# Fitting a minibinder to the helical face of UbiT

The surface this binder covers is a mostly helical stretch of leucines, methionines and aromatic rings, interspersed with polar and charged side chains. It belongs to UbiT, a ubiquinone biosynthesis accessory factor from Gammaproteobacteria.

Target sequence: MQSPFRLRHRAIESLPNLMKLNLKMMPFFMQKAVGERLLNQFFSDAIQDDELYFLEDKVMAILVKDLDYLLNITVQNGRISLLPLTAKADVTLSANHDDLVYMMTRFEDPDTLFFKRKLKIEGETALGLEAKNWLDSMELDILPNWCKTPLMQYAHELKRIEASLPESTAVLTP

The starting minibinder, 81 residues long: SEDIFDMSEDELVEEFGDAFDRAYRDGIFEEFMDKLDEFLEIVEEDEGDDAFISPEGVRLLRRYRDLISRLFDRYEEELAQ

Here is the predicted structure of the unmutated complex.
Amino acid sequence: MQSPFRLRHRAIESLPNLMKLNLKMMPFFMQKAVGERLLNQFFSDAIQDDELYFLEDKVMAILVKDLDYLLNITVQNGRISLLPLTAKADVTLSANHDDLVYMMTRFEDPDTLFFKRKLKIEGETALGLEAKNWLDSMELDILPNWCKTPLMQYAHELKRIEASLPESTAVLTP
Amino acid sequence: SEDIFDMSEDELVEEFGDAFDRAYRDGIFEEFMDKLDEFLEIVEEDEGDDAFISPEGVRLLRRYRDLISRLFDRYEEELAQ
């Protein structure tokens, strides 16, 4: 038996698979155009303060594990640039998409996600430390206005779904 | 997304070529379109102040859906030659 709120939940539950399929079909020129715009907006304060200098001439991979999506970034001319999959990463940041959403919306902080092993940095040791320090220094108001409401709403829905699942809500078990 | 709607369909078919080759071989295009159509039906019925996706967002998604469908039809026609 289906109710209106159940249809909404089904749409939200299906969204990660839809994103995964779309990303598999998205050519690199689109990934570059959209991704560079998003990342440079998200991290505009860090760019303005020259906090991303450690990525100049270096490649950081961001692996979204549950979406099977790899994003290679570097810094060129004081801005974030996306590189094709053929680039070799010097450091890799990996997480599932829901944990990245929680970090970006500040539902979870990076230290908690690192401690729970939900967020990992692997690769060159010195570069990994720089990346971790950068994530720890980010301010809570990193979200651009145009995406803030839908991303916050999505994070709320993900948390509601998580709280209703017995296995993924260990805090609710005696 | 503005870039994709401003490009000619000839340019788009060429740029999507590798992605469409993979989607065709892996059989994922039909699954993607089915999931997207189901999602669009739900969000089009989800109206009002509490809607998950804005009316503008729904319009852009439908425009994207129609474009991808046309591009893949052209891709398949070229394969048949």
């Amino acid at each position: 038996m289906q109710s209106p709120f159940r249809l909404r939940h089904r749409a939200i539950e299906s969204l990660p698979n839809l994103m995964k399929l779309n990303l598999k079909m998205m050519p690199f020129f689109m990934q570059k155009a959209v991704g560079e715009r998003l990342l440079n907006q998200f991290f505009s304060d860090a760019i303005q303060d020259d906090e991303l200098y450690f990525l100049e001439d270096k490649v950081m991979a961001i692996l979204v594990k549950d979406l099977d999506y790899l994003l290679n970034i570097t810094v060129q001319n004081g801005r974030i640039s996306l590189l094709p999959l053929t680039a070799k990463a010097d450091v890799t940041l990996s997480a599932n998409h829901d944990d990245l959403v929680y970090m970006m919306t500040r539902f979870e902080d990076p230290d908690t996600l690192f401690f729970k092993r939900k967020l990992k940095i692997e690769g060159e040791t010195a570069l990994g430390l720089e990346a971790k320090n950068w994530l720890d220094s980010m301010e809570l108001d990193i979200l651009p206005n145009w995406c803030k409401t839908p991303l916050m709403q999505y994070a709320h829905e993900l948390k509601r779904i998580e709280a209703s699942l017995p296995e993924s809500t260990a805090v609710l078990t005696p | 997304s503005e870039d994709i709607f401003d490009m000619s369909e000839d340019e788009l078919v060429e740029e999507f070529g590798d992605a469409f080759d993979r989607a065709y071989r892996d059989g994922i295009f039909e699954e993607f379109m089915d999931k997207l159509d189901e999602f669009l039906e739900i969000v089009e019925e989800d109206e009002g102040d509490d809607a998950f996706i804005s009316p503008e967002g729904v319009r852009l998604l439908r425009r994207y859906r129609d474009l991808i469908s046309r591009l893949f039809d052209r891709y398949e026609e070229e394969l048949a030659q």

Nothing here is measured in a lab; structures and binding outcomes alike are computational predictions. Each mutant is built on and compared with the baseline, the best design so far.

## 1. Ala19Ser

Q: Binder Ala19, in helix 1, rests against target Met25. Is Ala19Ser likely to make the binder stickier?

A: No, likely unchanged, so alanine stays. Serine only grazes target Met25, Met26 and Pro27, suggesting that its hydroxyl adds little.

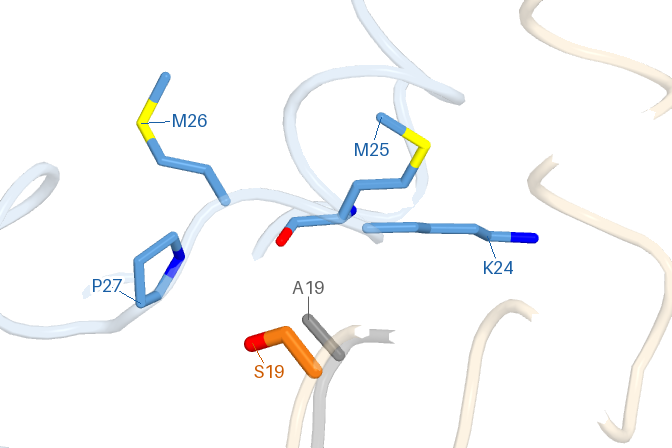
Ala19Ser near target Met25, Met26 and Pro27, with the old side chain gray, the new one orange and target residues blue. Dashes in these pictures mark polar contacts in a single prediction; the discussion ignores those that don't recur across predictions.

## 2. Glu15Val/Leu36Tyr

Q: Binder Glu15 touches target Phe29, and binder Leu36 meets target Leu18. How would Glu15Val/Leu36Tyr fare?

A: Likely worse than the baseline. Valine keeps its contact, but tyrosine hardly reaches target Leu18. An ill-fitting ring or valine's low helix propensity could be responsible.

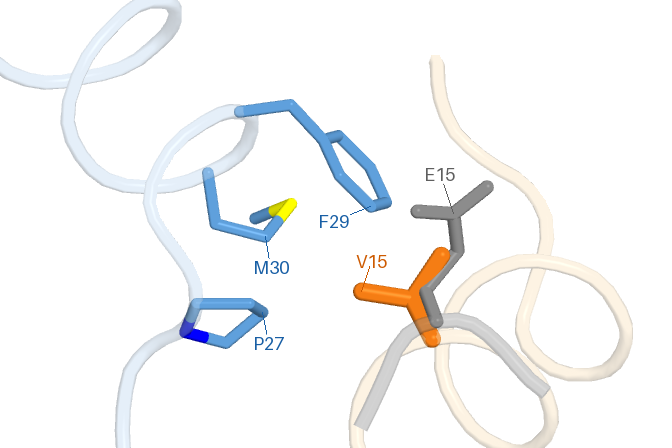
Glu15Val beside target Pro27, Phe29 and Met30.

## 3. Phe29Gln/Phe32Ser

Q: In helix 2, the binder's own Phe29 contacts target Met25, while its Phe32 spans target Leu18, Leu21, Asn22 and Met25. If I introduce Phe29Gln/Phe32Ser, does binding go down?

A: Yes, predicted binding drops sharply, and no reliable bound arrangement emerges. Trading both rings for polar groups probably strips the interface of central hydrophobic packing.

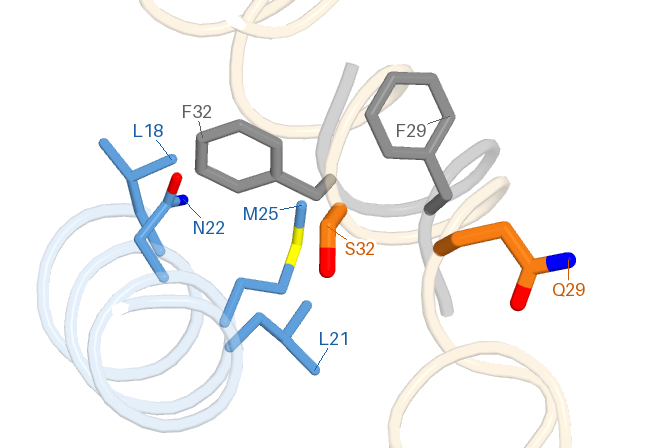
Phe29Gln/Phe32Ser facing target Leu18, Leu21, Asn22 and Met25.

## 4. Phe16Met

Q: Binder Phe16, in helix 1, lies against target Pro27 and Met30. Any binding benefit from Phe16Met?

A: No predicted benefit, no harm, and the baseline stands. Methionine keeps both contacts and adds target Phe29, apparently an adequate nonpolar substitute.

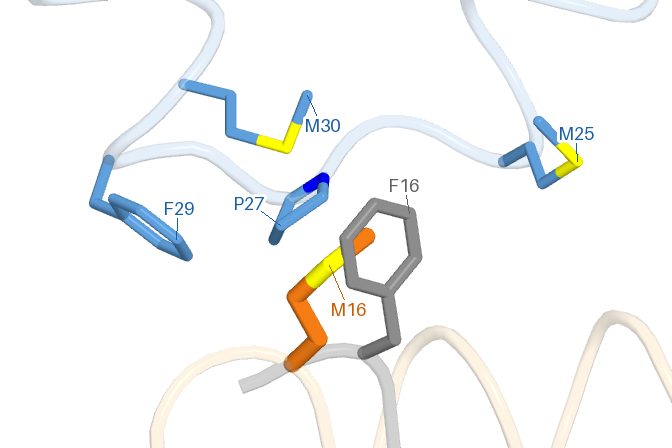
Phe16Met among target Pro27, Phe29 and Met30.

## 5. Phe32Leu/Glu38Asp

Q: Binder Phe32 covers the patch around target Leu21, while binder Glu38 just brushes target Arg10. Does Phe32Leu/Glu38Asp improve binding?

A: No, predicted binding is far worse, and the binder cannot be placed with confidence. Leucine may not fill the ring's space, though aspartate could also weaken helix 2.

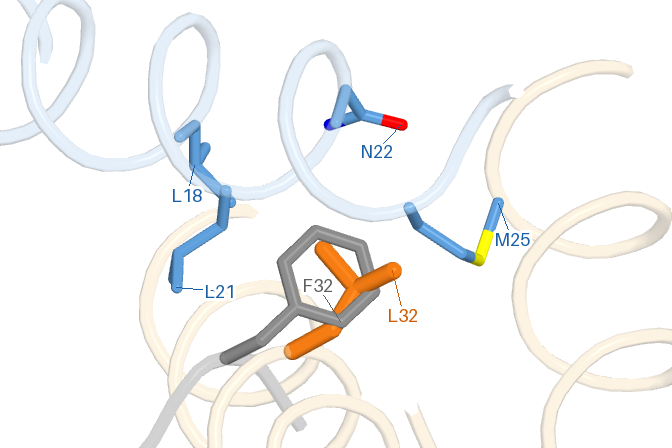
Phe32Leu against target Leu18, Leu21, Asn22 and Met25.

## 6. Ala23Val/Tyr64Phe

Q: Binder Ala23 skims target Met25, and binder Tyr64, in helix 3, hydrogen-bonds to target Asn22. Is Ala23Val/Tyr64Phe likely to make the binder stickier?

A: No, likely much less sticky, with no dependable model of the complex. Phenylalanine lacks the hydrogen-bonding hydroxyl, but crowding by valine could contribute too.

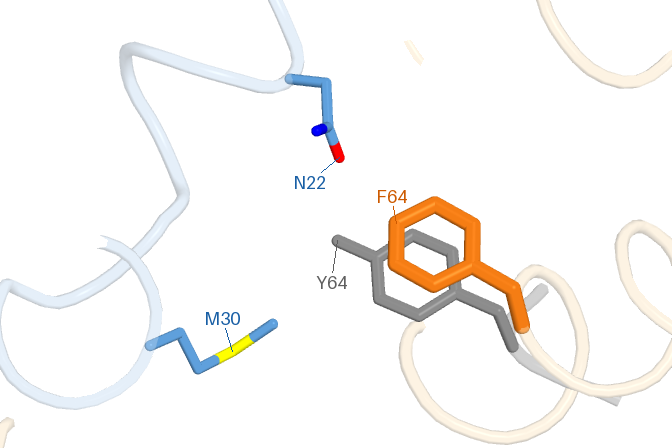
Tyr64Phe overlaid on the earlier design's pose, near target Asn22 and Met30.

## 7. Leu36Met

Q: Binder Leu36 leans on target Leu18 from helix 2. Were the binder to carry Leu36Met, how would it fare?

A: Likely on par with the baseline, which stays. Methionine holds the same contact, plausibly because it is similarly sized and nonpolar.

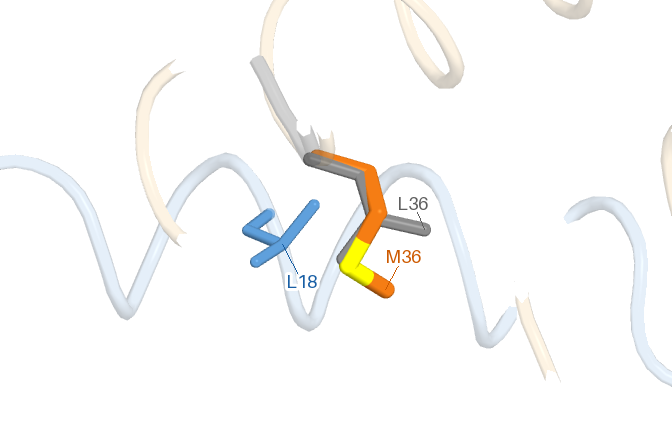
Leu36Met next to target Leu18.

## 8. Ile4Pro/Ile42Leu

Q: Ile4, in the binder's opening loop, touches target Met30, and its helix 2 residue Ile42 meets target Leu7 and Ala11. If I introduce Ile4Pro/Ile42Leu, does binding go down?

A: No, predicted binding goes up, and this mutant becomes the baseline. Proline contacts target Met30 and Ala33, and leucine contacts target Arg10 and Ala11. Binder Asp3 and Asp50 gain salt bridges to target Arg37 and Arg8, respectively. Proline may steady the loop and leucine may suit the helix, but their effects cannot be separated here.

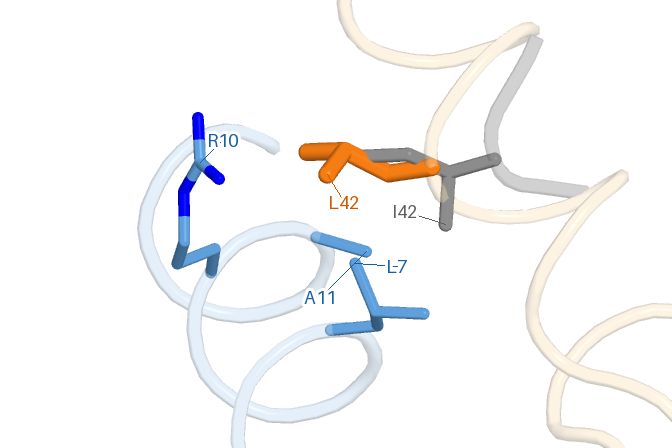
Ile42Leu beside target Leu7, Arg10 and Ala11.

## 9. Leu42Val

Q: Binder Leu42 now sits against target Arg10 and Ala11. Any binding benefit from Leu42Val?

A: None, it's a predicted liability. Valine touches target Leu7 and Ala11, as isoleucine did. Both branch close to the backbone, which may suit this helical position less well.

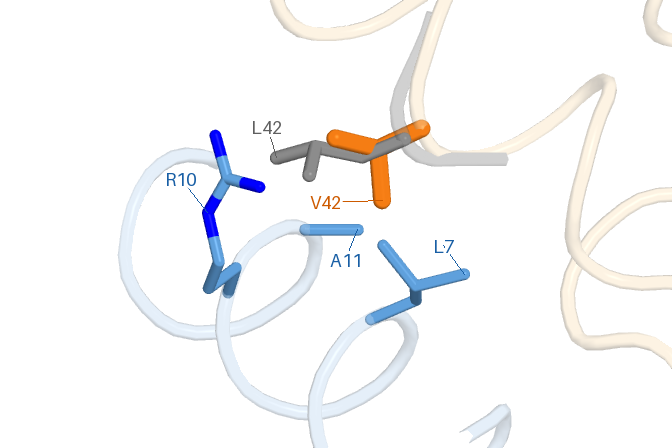
Leu42Val near target Leu7, Arg10 and Ala11.

## 10. Phe52Tyr

Q: Phe52, on a binder loop, nestles among target Arg8, Ile12, Leu15, Tyr154 and Glu157. Does Phe52Tyr improve binding?

A: No, it makes predicted binding far worse. Tyrosine trades target Glu157 for Gln153, and binder Asp3 loses its salt bridge. The hydroxyl may be costly to bury in this partly hydrophobic pocket.

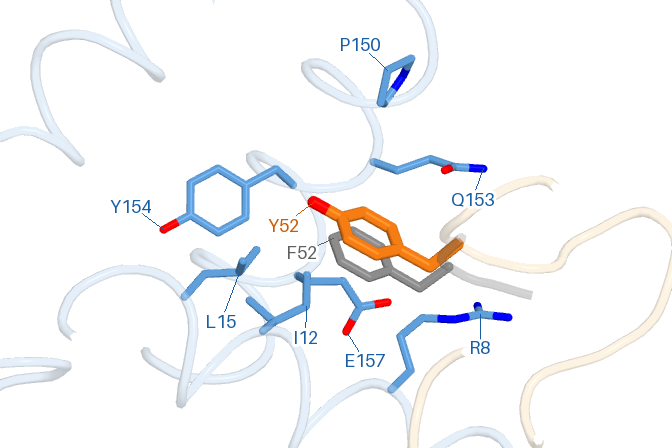
Phe52Tyr among target Arg8, Ile12, Leu15, Gln153, Tyr154 and Glu157.

## 11. Glu15Ile/Glu31Gln

Q: Binder Glu15 and Glu31 lie against target Phe29 and Leu21, respectively. Is Glu15Ile/Glu31Gln likely to make the binder stickier?

A: No, likely less sticky. Both contacts persist, but the binder's opening loop loses its salt bridge to target Arg37 and its contact with target Ala33. Removing two negative charges may weaken attraction to this arginine-bearing surface.

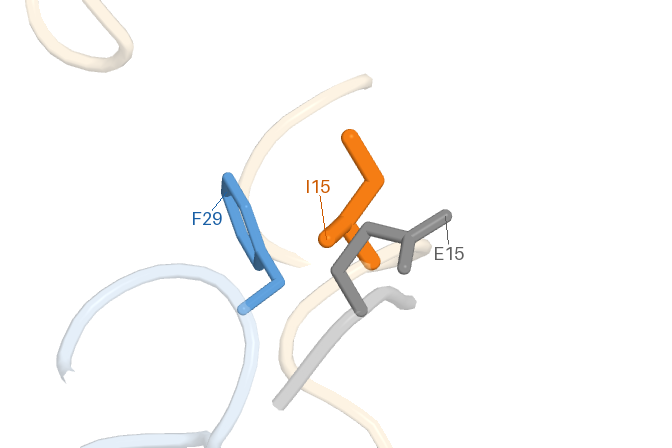
Glu15Ile beside target Phe29.

## 12. Glu15Gly/Phe39Arg

Q: Binder Glu15 meets target Phe29, while binder Phe39 covers target Ala11, Leu15 and Leu18. How would Glu15Gly/Phe39Arg fare?

A: Likely far worse than the baseline, with no convincing docked structure. Arginine would bring charge into a greasy patch, and glycine may loosen helix 1.

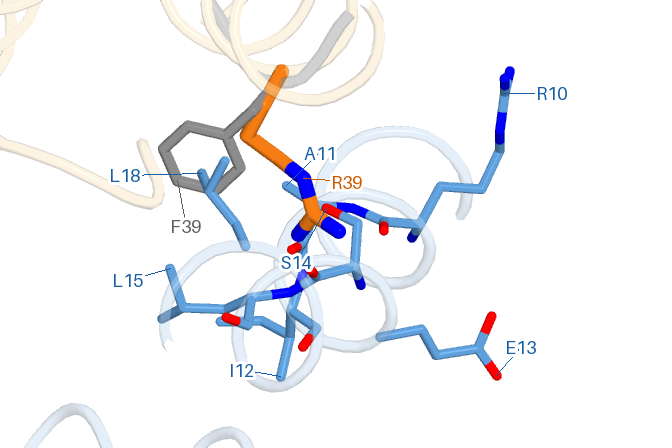
Phe39Arg overlaid on the earlier design's pose, near target Ala11, Leu15 and Leu18.

## 13. Phe16Met

Q: In the current baseline, binder Phe16 touches target Pro27 and Phe29. If I introduce Phe16Met now, does binding go down?

A: No, it is predicted to go up, making this the new baseline. Methionine adds target Met30, and binder Phe5 gains target Val34. This replacement was roughly neutral before Ile4Pro/Ile42Leu, so the value of its flexible chain seems to depend on the surrounding design.

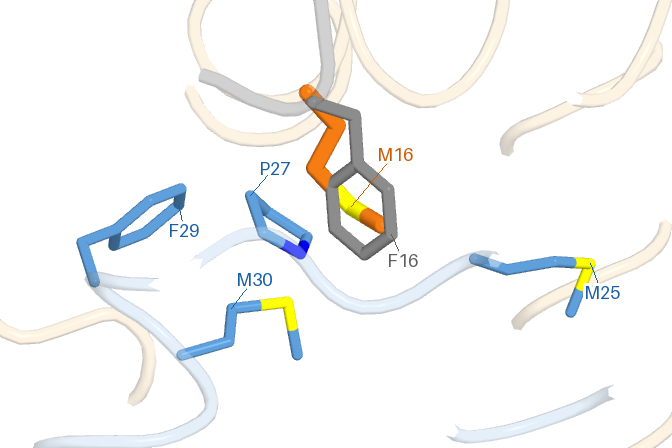
Phe16Met against target Pro27, Phe29 and Met30.

## 14. Pro4Trp/Glu31Trp

Q: Binder Pro4 tucks against target Phe29, Met30 and Ala33, and binder Glu31 touches target Leu21. Any binding benefit from Pro4Trp/Glu31Trp?

A: None. It's a large predicted liability that leaves the binder's placement uncertain. Either tryptophan may be too bulky, and losing proline could slacken the loop.

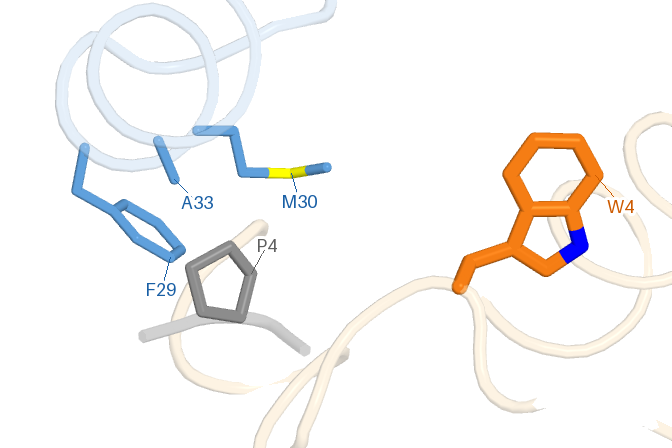
Pro4Trp overlaid on the earlier design's pose, by target Phe29, Met30 and Ala33.

## 15. Tyr64Leu

Q: Binder Tyr64 hydrogen-bonds to target Asn22. Does Tyr64Leu improve binding?

A: No, modelled binding is much worse. Leucine makes no consistent target contact. Both replacements tried here remove the hydroxyl, which suggests the hydrogen bond matters, although this one removes the ring too.

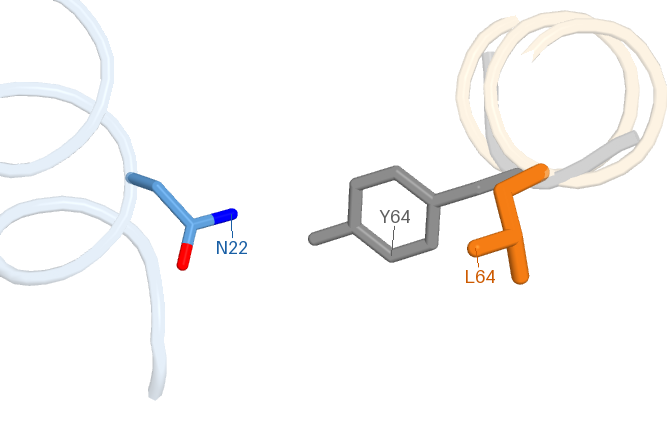
Tyr64Leu with target Asn22.

## 16. Phe32Val/Leu42Ile

Q: Binder Phe32 spans target Leu18, Leu21, Asn22 and Met25, and binder Leu42 meets target Arg10 and Ala11. Is Phe32Val/Leu42Ile likely to make the binder stickier?

A: No, likely less sticky. Valine retains only target Met25, while isoleucine keeps both contacts and adds target Leu7. The missing ring is a plausible cause, though isoleucine's branching may contribute.

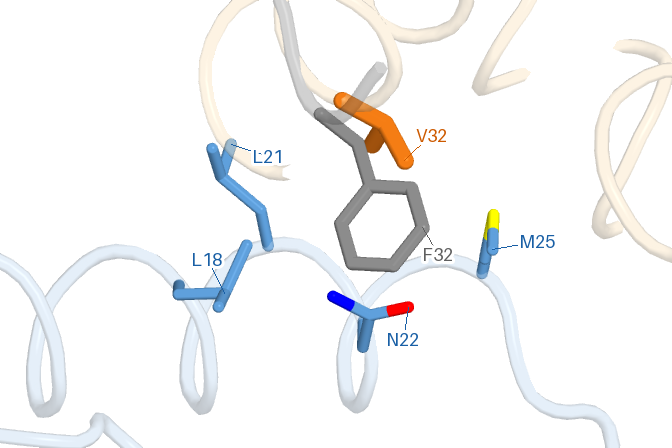
Phe32Val facing target Leu18, Leu21, Asn22 and Met25.

## 17. Glu45Ala

Q: Binder Glu45, in helix 2, only grazes target Leu7. Were the binder to carry Glu45Ala, how would it fare?

A: Likely worse than the baseline. Alanine grazes the same residue, so local contacts don't explain the result. Farther away, binder Asp3 loses its salt bridge, and binder Pro4 loses target Phe29 and Met30.

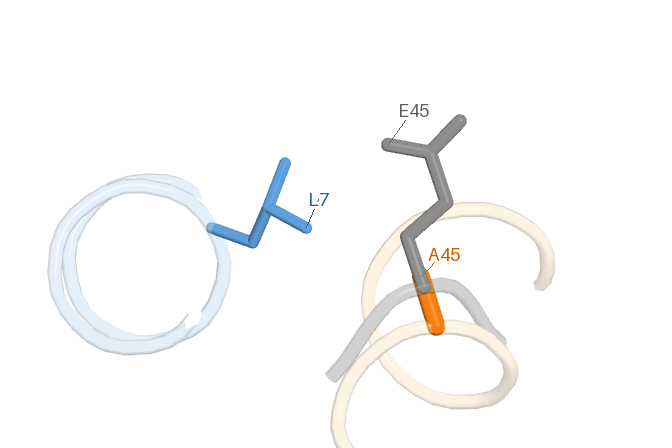
Glu45Ala near target Leu7.

## What UbiT wants from a binder

The best design carries Ile4Pro/Phe16Met/Ile42Leu. It is predicted to bind far better than the start, with a confidently modelled interface.

Final sequence: SEDPFDMSEDELVEEMGDAFDRAYRDGIFEEFMDKLDEFLELVEEDEGDDAFISPEGVRLLRRYRDLISRLFDRYEEELAQ

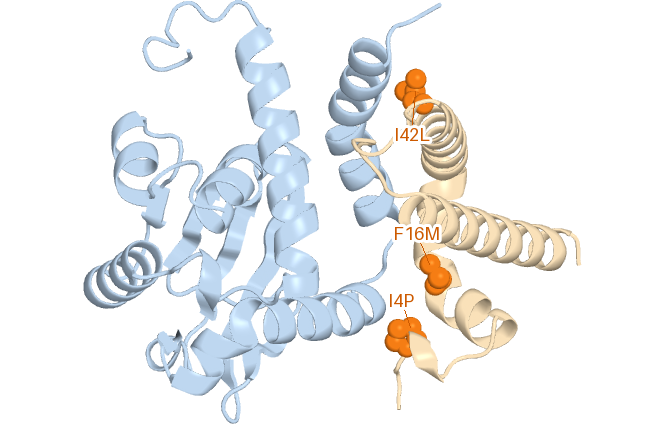
The final complex, with the target pale blue, the binder pale orange and the Ile4Pro/Phe16Met/Ile42Leu side chains as orange spheres.

The predictions favor an aromatic core: binder Phe32 and Phe39 along the target's hydrophobic helix, binder Phe29 on target Met25, and binder Phe52 in the pocket by target Tyr154. Binder Tyr64 adds a hydrogen bond to target Asn22. The evidence is cleanest for positions 52 and 64, each changed alone.

Around that core, they favor binder Leu42 against target Arg10 and Ala11, and binder Pro4 and Met16 around target Phe29 and Met30, though proline's contribution is never isolated. Binder position 36 accepts leucine or methionine. At the edges, acidic side chains pair with arginines: binder Asp3 with target Arg37, and binder Asp46 and Asp50 with target Arg8.

On the binder, the predictions argue against a hydroxyl at 52, valine at 42, leucine at 64 and alanine at 45. Paired replacements also caution against giving up the core rings, replacing Glu15 or Glu31, and putting tryptophans at 4 and 31.